# Side-chain swaps in a minibinder against an AsnC family protein

The starting design was a 75-residue minibinder directed at an AsnC family protein from Rhodobacterales. All structures and outcomes described here were computed, and none was measured.

Target sequence: MRATFVQLRCKPGQTYKVAEQIMLKELHSELYSTSGDWDLLIKLYIPEDQDIGKFINEMLVDVAGVERSLTTLTFKAF

Starting binder: GSLTVEVIEPSDKAKNIEVEESEDAYSLIFKLAQKLGADAFEMEPDGDNLIVTFYKKDKDGNLVPILKLKIILNN

Folding the sequences together gives this model.
Amino acid sequence: MRATFVQLRCKPGQTYKVAEQIMLKELHSELYSTSGDWDLLIKLYIPEDQDIGKFINEMLVDVAGVERSLTTLTFKAF
Amino acid sequence: GSLTVEVIEPSDKAKNIEVEESEDAYSLIFKLAQKLGADAFEMEPDGDNLIVTFYKKDKDGNLVPILKLKIILNN
């Protein structure tokens, strides 16, 4: 299992609606609303033999209200 | 569906990248991130298209853009 982080910027007023949609997918490990330029922080545990792009697509497909996403890859856990 | 990829930056490498018809945009983005050695990628919808920026961390830990693409979902 390798951690991958996704931050979302949501349309004004839609952060909790986006969060609800993500929660219903039940693909995330952790989900937080955050201050700053990003509205949501998502932690994913993705099996190393699984396609990360496909996993993120499944999480975000048909989720309305997302303006931007930033996916940060990780290489080593300490 | 088929995907067409247009390089936005750096513009002197403005070639369409051929993709296999069966790939979705996110699978393509991850494959490119691996090929580029990217540390992060950002996605922004642009109408029916997707704007993707790939980043690599410099020695100071700052994200530096290394490639910006437009993925066209319909030809």

The binder laid its second strand alongside a target strand. Its Asp39, Phe41 and Met43 formed backbone hydrogen bonds with target Leu73, Thr71 and Ser69, respectively, while its Glu42 and Glu44 made salt bridges to target Arg68. The binder's first helix met a target helix, with Tyr26 resting on target Gly53, Ile56, Asn57 and Leu60, and Phe30 on target Ile52.

Each variant was compared with the parent sequence, the best design up to that point. All swaps were in the binder.

## A38G, D39N and E42D

Relative to the parent sequence, A38G, D39N and E42D greatly weakened the predicted association. No reliable bound arrangement emerged. Glycine may have loosened the loop leading into the pairing strand, and the shorter Asp42 may have reached target Arg68 less easily, but the effects could not be separated.

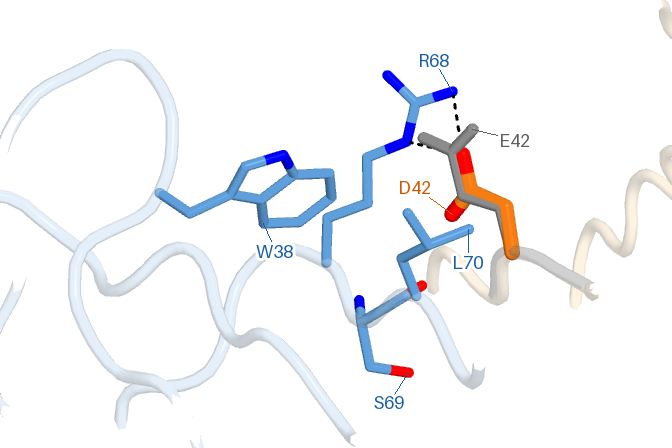
E42D near target Trp38, Arg68, Ser69 and Leu70, with the old side chain gray, the new one orange and target residues blue. Here and below, any dashes link polar atoms that lie close in one sampled model; only those that persist from model to model count as bonds in the text.

## L69I

The L69I variant was predicted to bind about as strongly as the parent sequence. Neither side chain at this position in the binder's fourth strand made lasting target contact, and the swap was not kept.

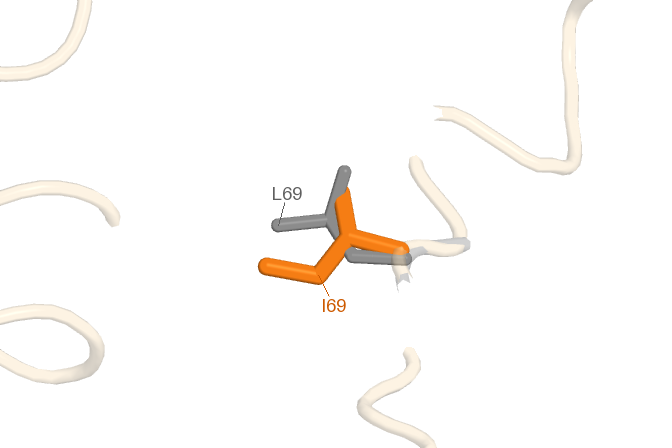
L69I, with no target residue close enough to draw.

## D39E, E42D and M43R

With D39E, E42D and M43R, predicted binding worsened. The backbone pairing survived, as did the salt bridge from position 42. Contacts were even added with target Phe75, Leu70 and Leu73, by binder Glu39, Asp42 and Phe30, respectively. Binder Tyr26 lost target Ile56, but the contacts offered no clear explanation for the decline.

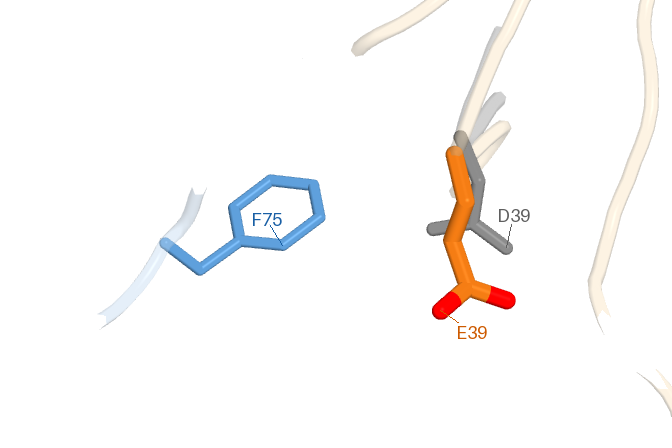
D39E beside target Phe75.

## F30D, F41Y, M43Q and Y55F

Following F30D, F41Y, M43Q and Y55F, the binder was expected to hold the target more tightly, and this variant became the parent sequence.

Binder Phe30 had simply packed on target Ile52, whereas Asp30 also hydrogen-bonded to the backbone of target Ile52 and Gly53. Exposed amides at the start of a helix suit a carboxylate, which may have outweighed repulsion from nearby target Asp51. Binder Tyr41 and Gln43 preserved the strand pairing, and Phe55 settled against target Leu70, which Tyr55 had only grazed. Binder Tyr26 left target Ile56, gaining contact with target Lys54 and a hydrogen bond to target Asn57. No single swap could be credited.

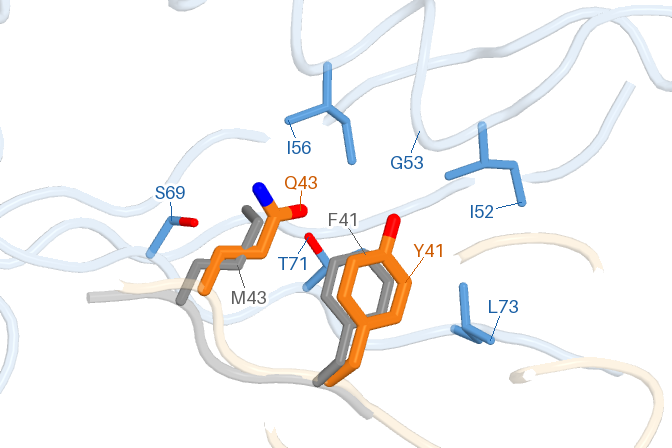
F41Y and M43Q with target Ile52, Gly53, Ile56, Ser69, Thr71 and Leu73.

## Y41H, F55I and L63Y

The modelled interaction suffered badly with Y41H, F55I and L63Y, and no convincing complex formed. Smaller side chains replaced the binder rings that had rested on target Thr71 and Leu70, while a bulkier one arrived at position 63, at the fringe of target Leu70. Disturbed packing was a plausible cause.

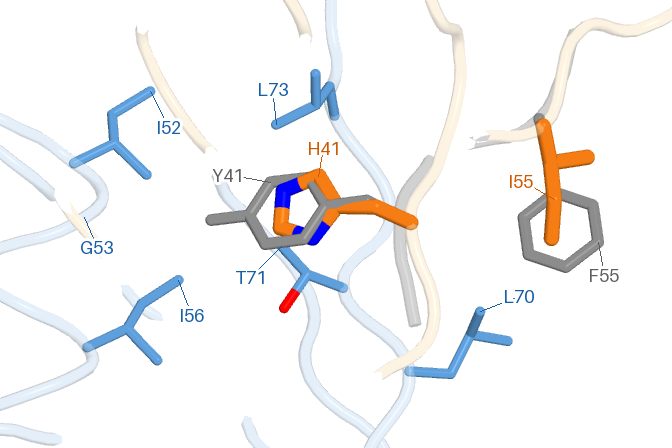
Y41H and F55I with target Ile52, Gly53, Ile56, Leu70, Thr71 and Leu73.

## Y41R, E42D, Q43H and E44L

Together, Y41R, E42D, Q43H and E44L sharply weakened the predicted association, leaving the binder's placement uncertain. This rewrite of the pairing strand removed the ring on target Thr71, shortened one acidic partner of target Arg68 and eliminated the other. Any of these changes could have contributed.

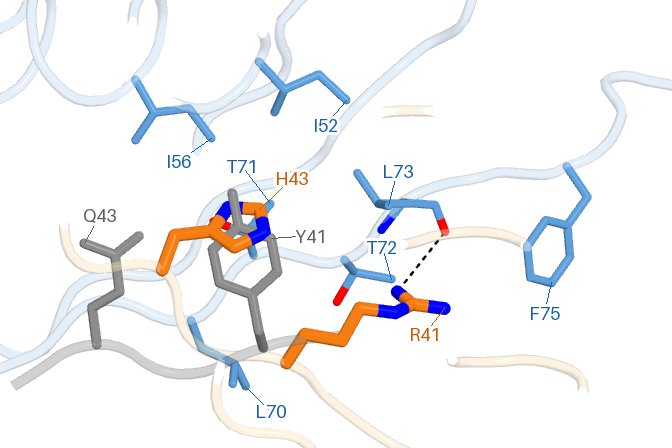
Y41R and Q43H with target Ile52, Ile56, Leu70, Thr71, Thr72, Leu73 and Phe75.

## D39V

The D39V variant was computed to bind about as well as the parent sequence and was not adopted. Binder Val39 kept the backbone bond to target Leu73 and added packing on target Phe75. Valine suits both strands and aromatic neighbours, but the extra contact brought no evident benefit.

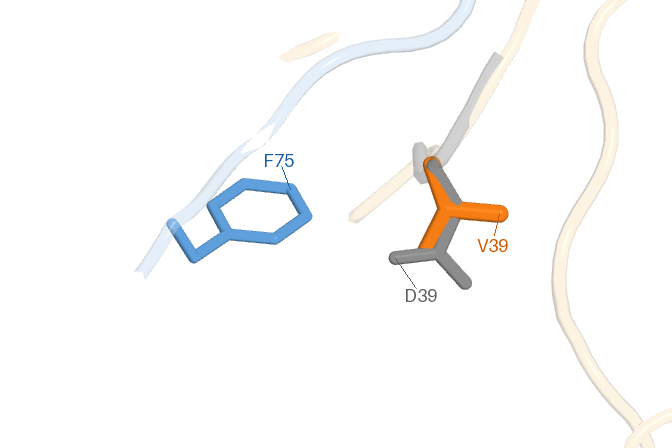
D39V beside target Phe75.

## K13E, A33I and D39V

With K13E, A33I and D39V, predicted binding held steady, so the parent sequence stayed. Binder position 13 remained off the interface, and Ile33, like alanine, only brushed target Leu73. Binder Val39 again reached target Phe75, while Asp30 lost its packing on target Ile52.

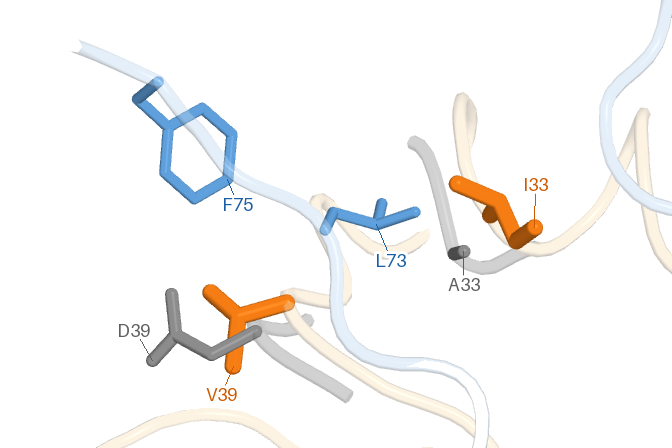
D39V and A33I with target Leu73 and Phe75.

## D30Q, E42F and L63T

After D30Q, E42F and L63T, the binder was expected to bind far less tightly, and it found no dependable position on the target. The swaps removed the carboxylates facing the target helix backbone and target Arg68 from positions 30 and 42, either of which might have mattered. Binder Leu63 had made only marginal contact.

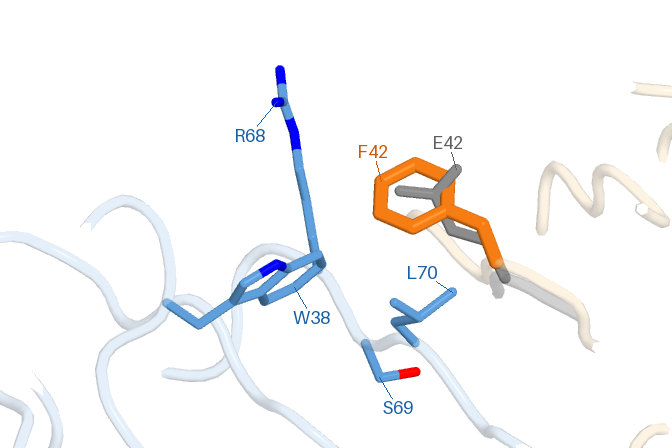
E42F near target Trp38, Arg68, Ser69 and Leu70.

## D24K, D39V and L73P

The predicted interaction benefited from D24K, D39V and L73P, and this variant became the parent sequence. Binder Val39 packed on target Phe75, while binder position 73 stayed clear of the target. Binder Lys24 gave up the salt bridge that Asp24 had made with target Lys54. Also lost were the hydrogen bond from binder Tyr26 to target Asn57, and binder Asp30's packing on target Asp51 and bond to target Ile52. The contacts did not account for the gain, particularly as D39V alone had been neutral.

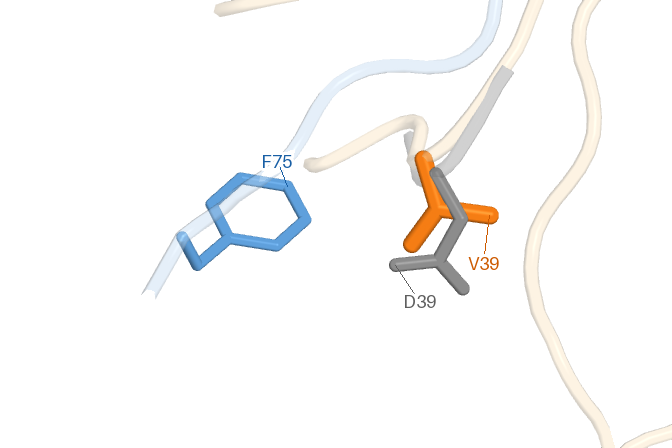
D39V and the neighbouring target Phe75.

## D30F, V39D, Y41F and Q43M

Restoring starting residues through D30F, V39D, Y41F and Q43M greatly weakened the predicted association. The strands still paired, but binder Phe30 packed on target Ile52 in place of the hydrogen bond to target Gly53. Binder Asp39 lost target Phe75, and Tyr26 lost target Lys54. New contacts from binder Ser27 to target Asp51 and binder Phe55 to target Leu70 apparently did not compensate.

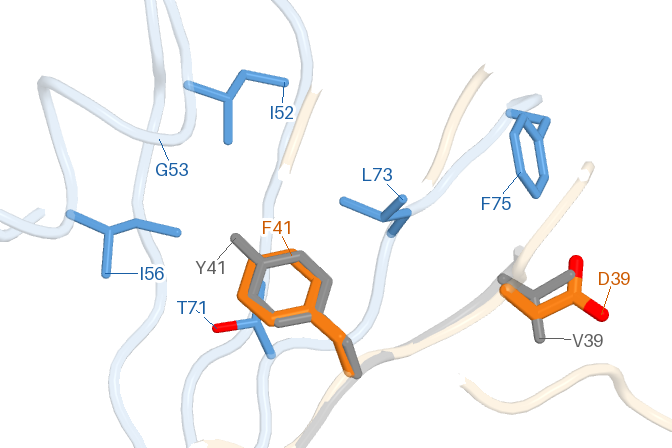
Y41F and V39D with target Ile52, Gly53, Ile56, Thr71, Leu73 and Phe75.

## A38T, V39L and Q43N

The variant carrying A38T, V39L and Q43N was predicted to bind much more weakly than the parent sequence. Its backbone bonds persisted, and binder Thr38, like alanine, only skimmed the target. Binder Leu39 missed target Phe75, but that contact had seemed to matter little, so the size of the drop went unexplained.

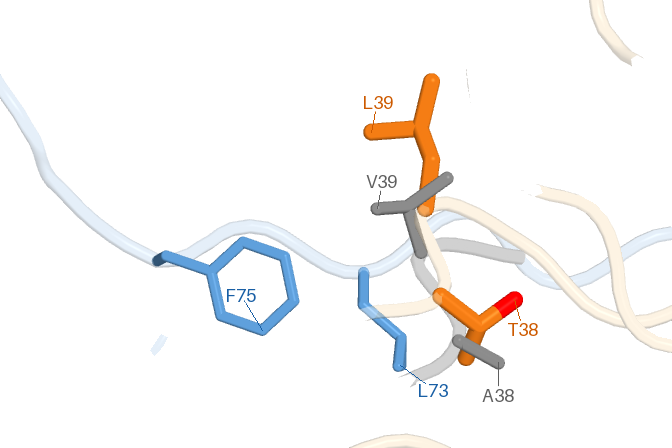
V39L and A38T with target Leu73 and Phe75.

## G1S

With G1S, predicted binding was essentially unchanged, and the swap was not kept. The binder's first residue had no stable target contact in either form, although binder Phe55 regained its packing on target Leu70.

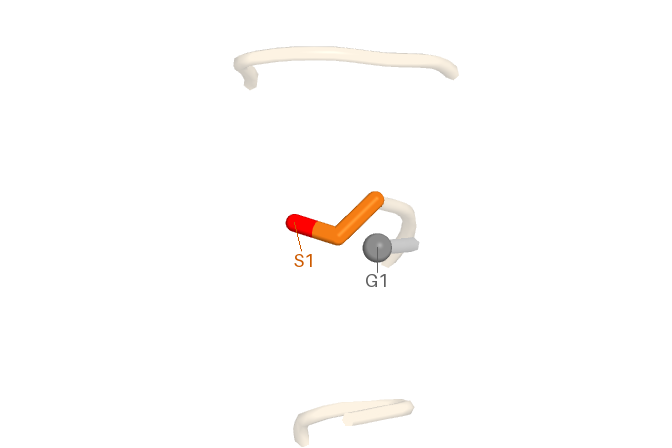
G1S, with no target residue within drawing range.

## D30N, A38M and Q43W

Following D30N, A38M and Q43W, the binder was expected to bind far less tightly, and no credible complex was obtained. Asparagine resembles aspartate in shape but lacks the charge that may have suited the start of the target helix. The added bulk at binder positions 38 and 43 could equally have obstructed strand pairing.

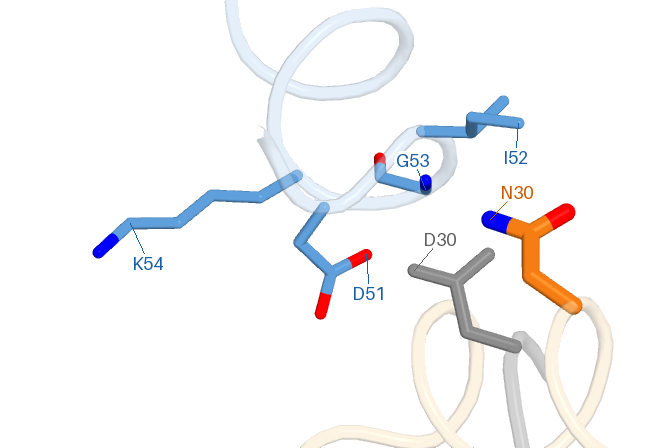
D30N with target Asp51, Ile52, Gly53 and Lys54.

## V19I, A33I and L69I

The modelled interaction benefited from V19I, A33I and L69I, making this variant the parent sequence. Binder Ile19 and Ile69 lay off the interface, and Ile33 came into slight contact with target Leu73. Binder Asp30, however, gained packing on target Asp51 and Gly53 and recovered its bond to the target Ile52 backbone. Altered packing within the binder may have seated its helix better. L69I alone, and A33I in another combination, had earlier been neutral.

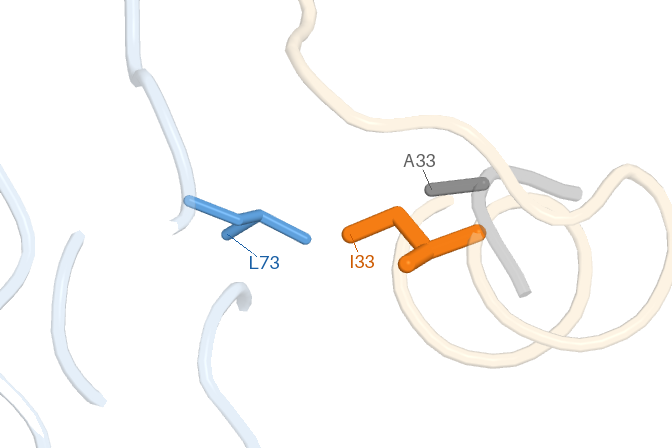
A33I beside target Leu73.

## D30F, V39D and Y41F

Relative to the parent sequence, D30F, V39D and Y41F greatly weakened the predicted association. Binder positions 39 and 41 kept their contacts, but Phe30 merely touched target Asp51, forfeiting the bonds to the backbone of target Ile52, Gly53 and Lys54. That loss was the likeliest explanation, although a role for the Tyr41 hydroxyl could not be excluded.

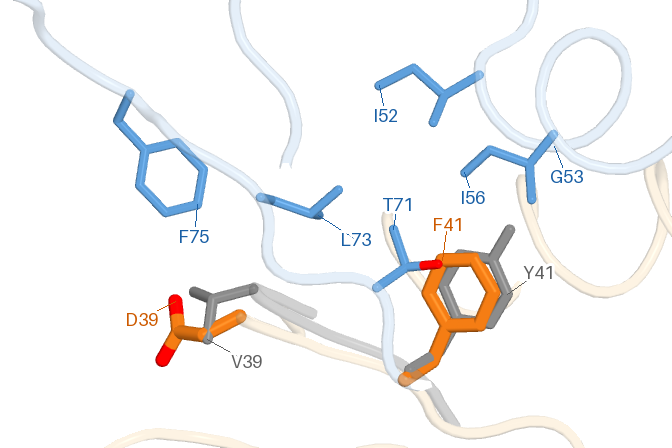
Y41F and V39D among target Ile52, Gly53, Ile56, Thr71, Leu73 and Phe75.

## P10V

The P10V variant was predicted to bind more strongly and became the parent sequence. Neither residue had sustained target contact, so the effect was presumably indirect. Position 10 lay in the binder's first strand, where valine can supply the backbone amide hydrogen that proline lacks.

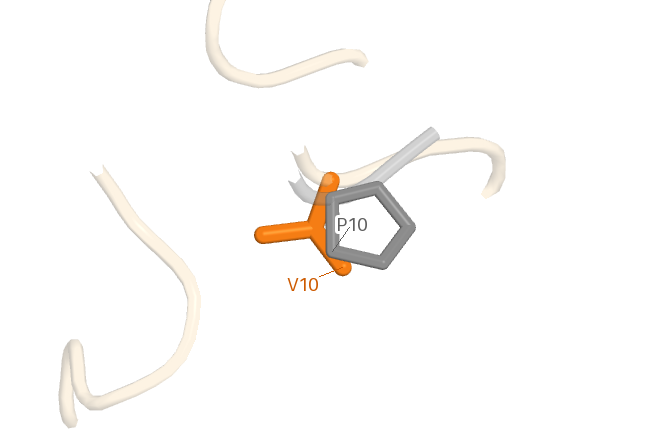
P10V, with no target residue near enough to be shown.

## The resulting design and the target's preferences

The P10V variant was the best overall, with a confidently modelled interface and far better predicted binding than the starting design. It also carried V19I, D24K, F30D, A33I, D39V, F41Y, M43Q, Y55F, L69I and L73P.

Final binder: GSLTVEVIEVSDKAKNIEIEESEKAYSLIDKLIQKLGAVAYEQEPDGDNLIVTFFKKDKDGNLVPILKIKIIPNN

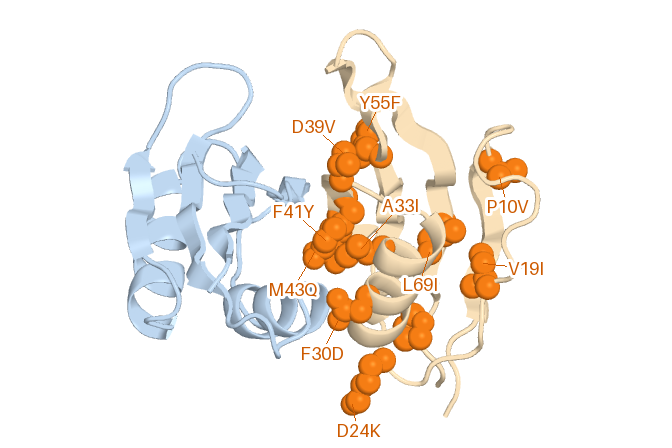
The final complex, with the target pale blue, the binder pale orange and side chains that differ from the start as orange spheres.

The predictions favored a binder strand paired with target Ser69, Thr71 and Leu73, carrying valine at 39 against target Phe75, tyrosine at 41 against target Thr71, glutamine at 43, and glutamates at 42 and 44 for target Arg68. On the binder helix, they favored aspartate at 30 to accept hydrogen bonds from the target helix backbone, with Tyr26 packed on target Lys54 and Asn57. Binder Phe55 covered target Leu70, and a strand-friendly residue at 10 helped from outside the interface.

Combinations that replaced binder Asp30, Tyr41, Glu42 or Gln43, or altered Ala38, consistently fared worse. The predictions thus argued against such swaps, though none was tested alone, and against assuming that an added contact means tighter binding.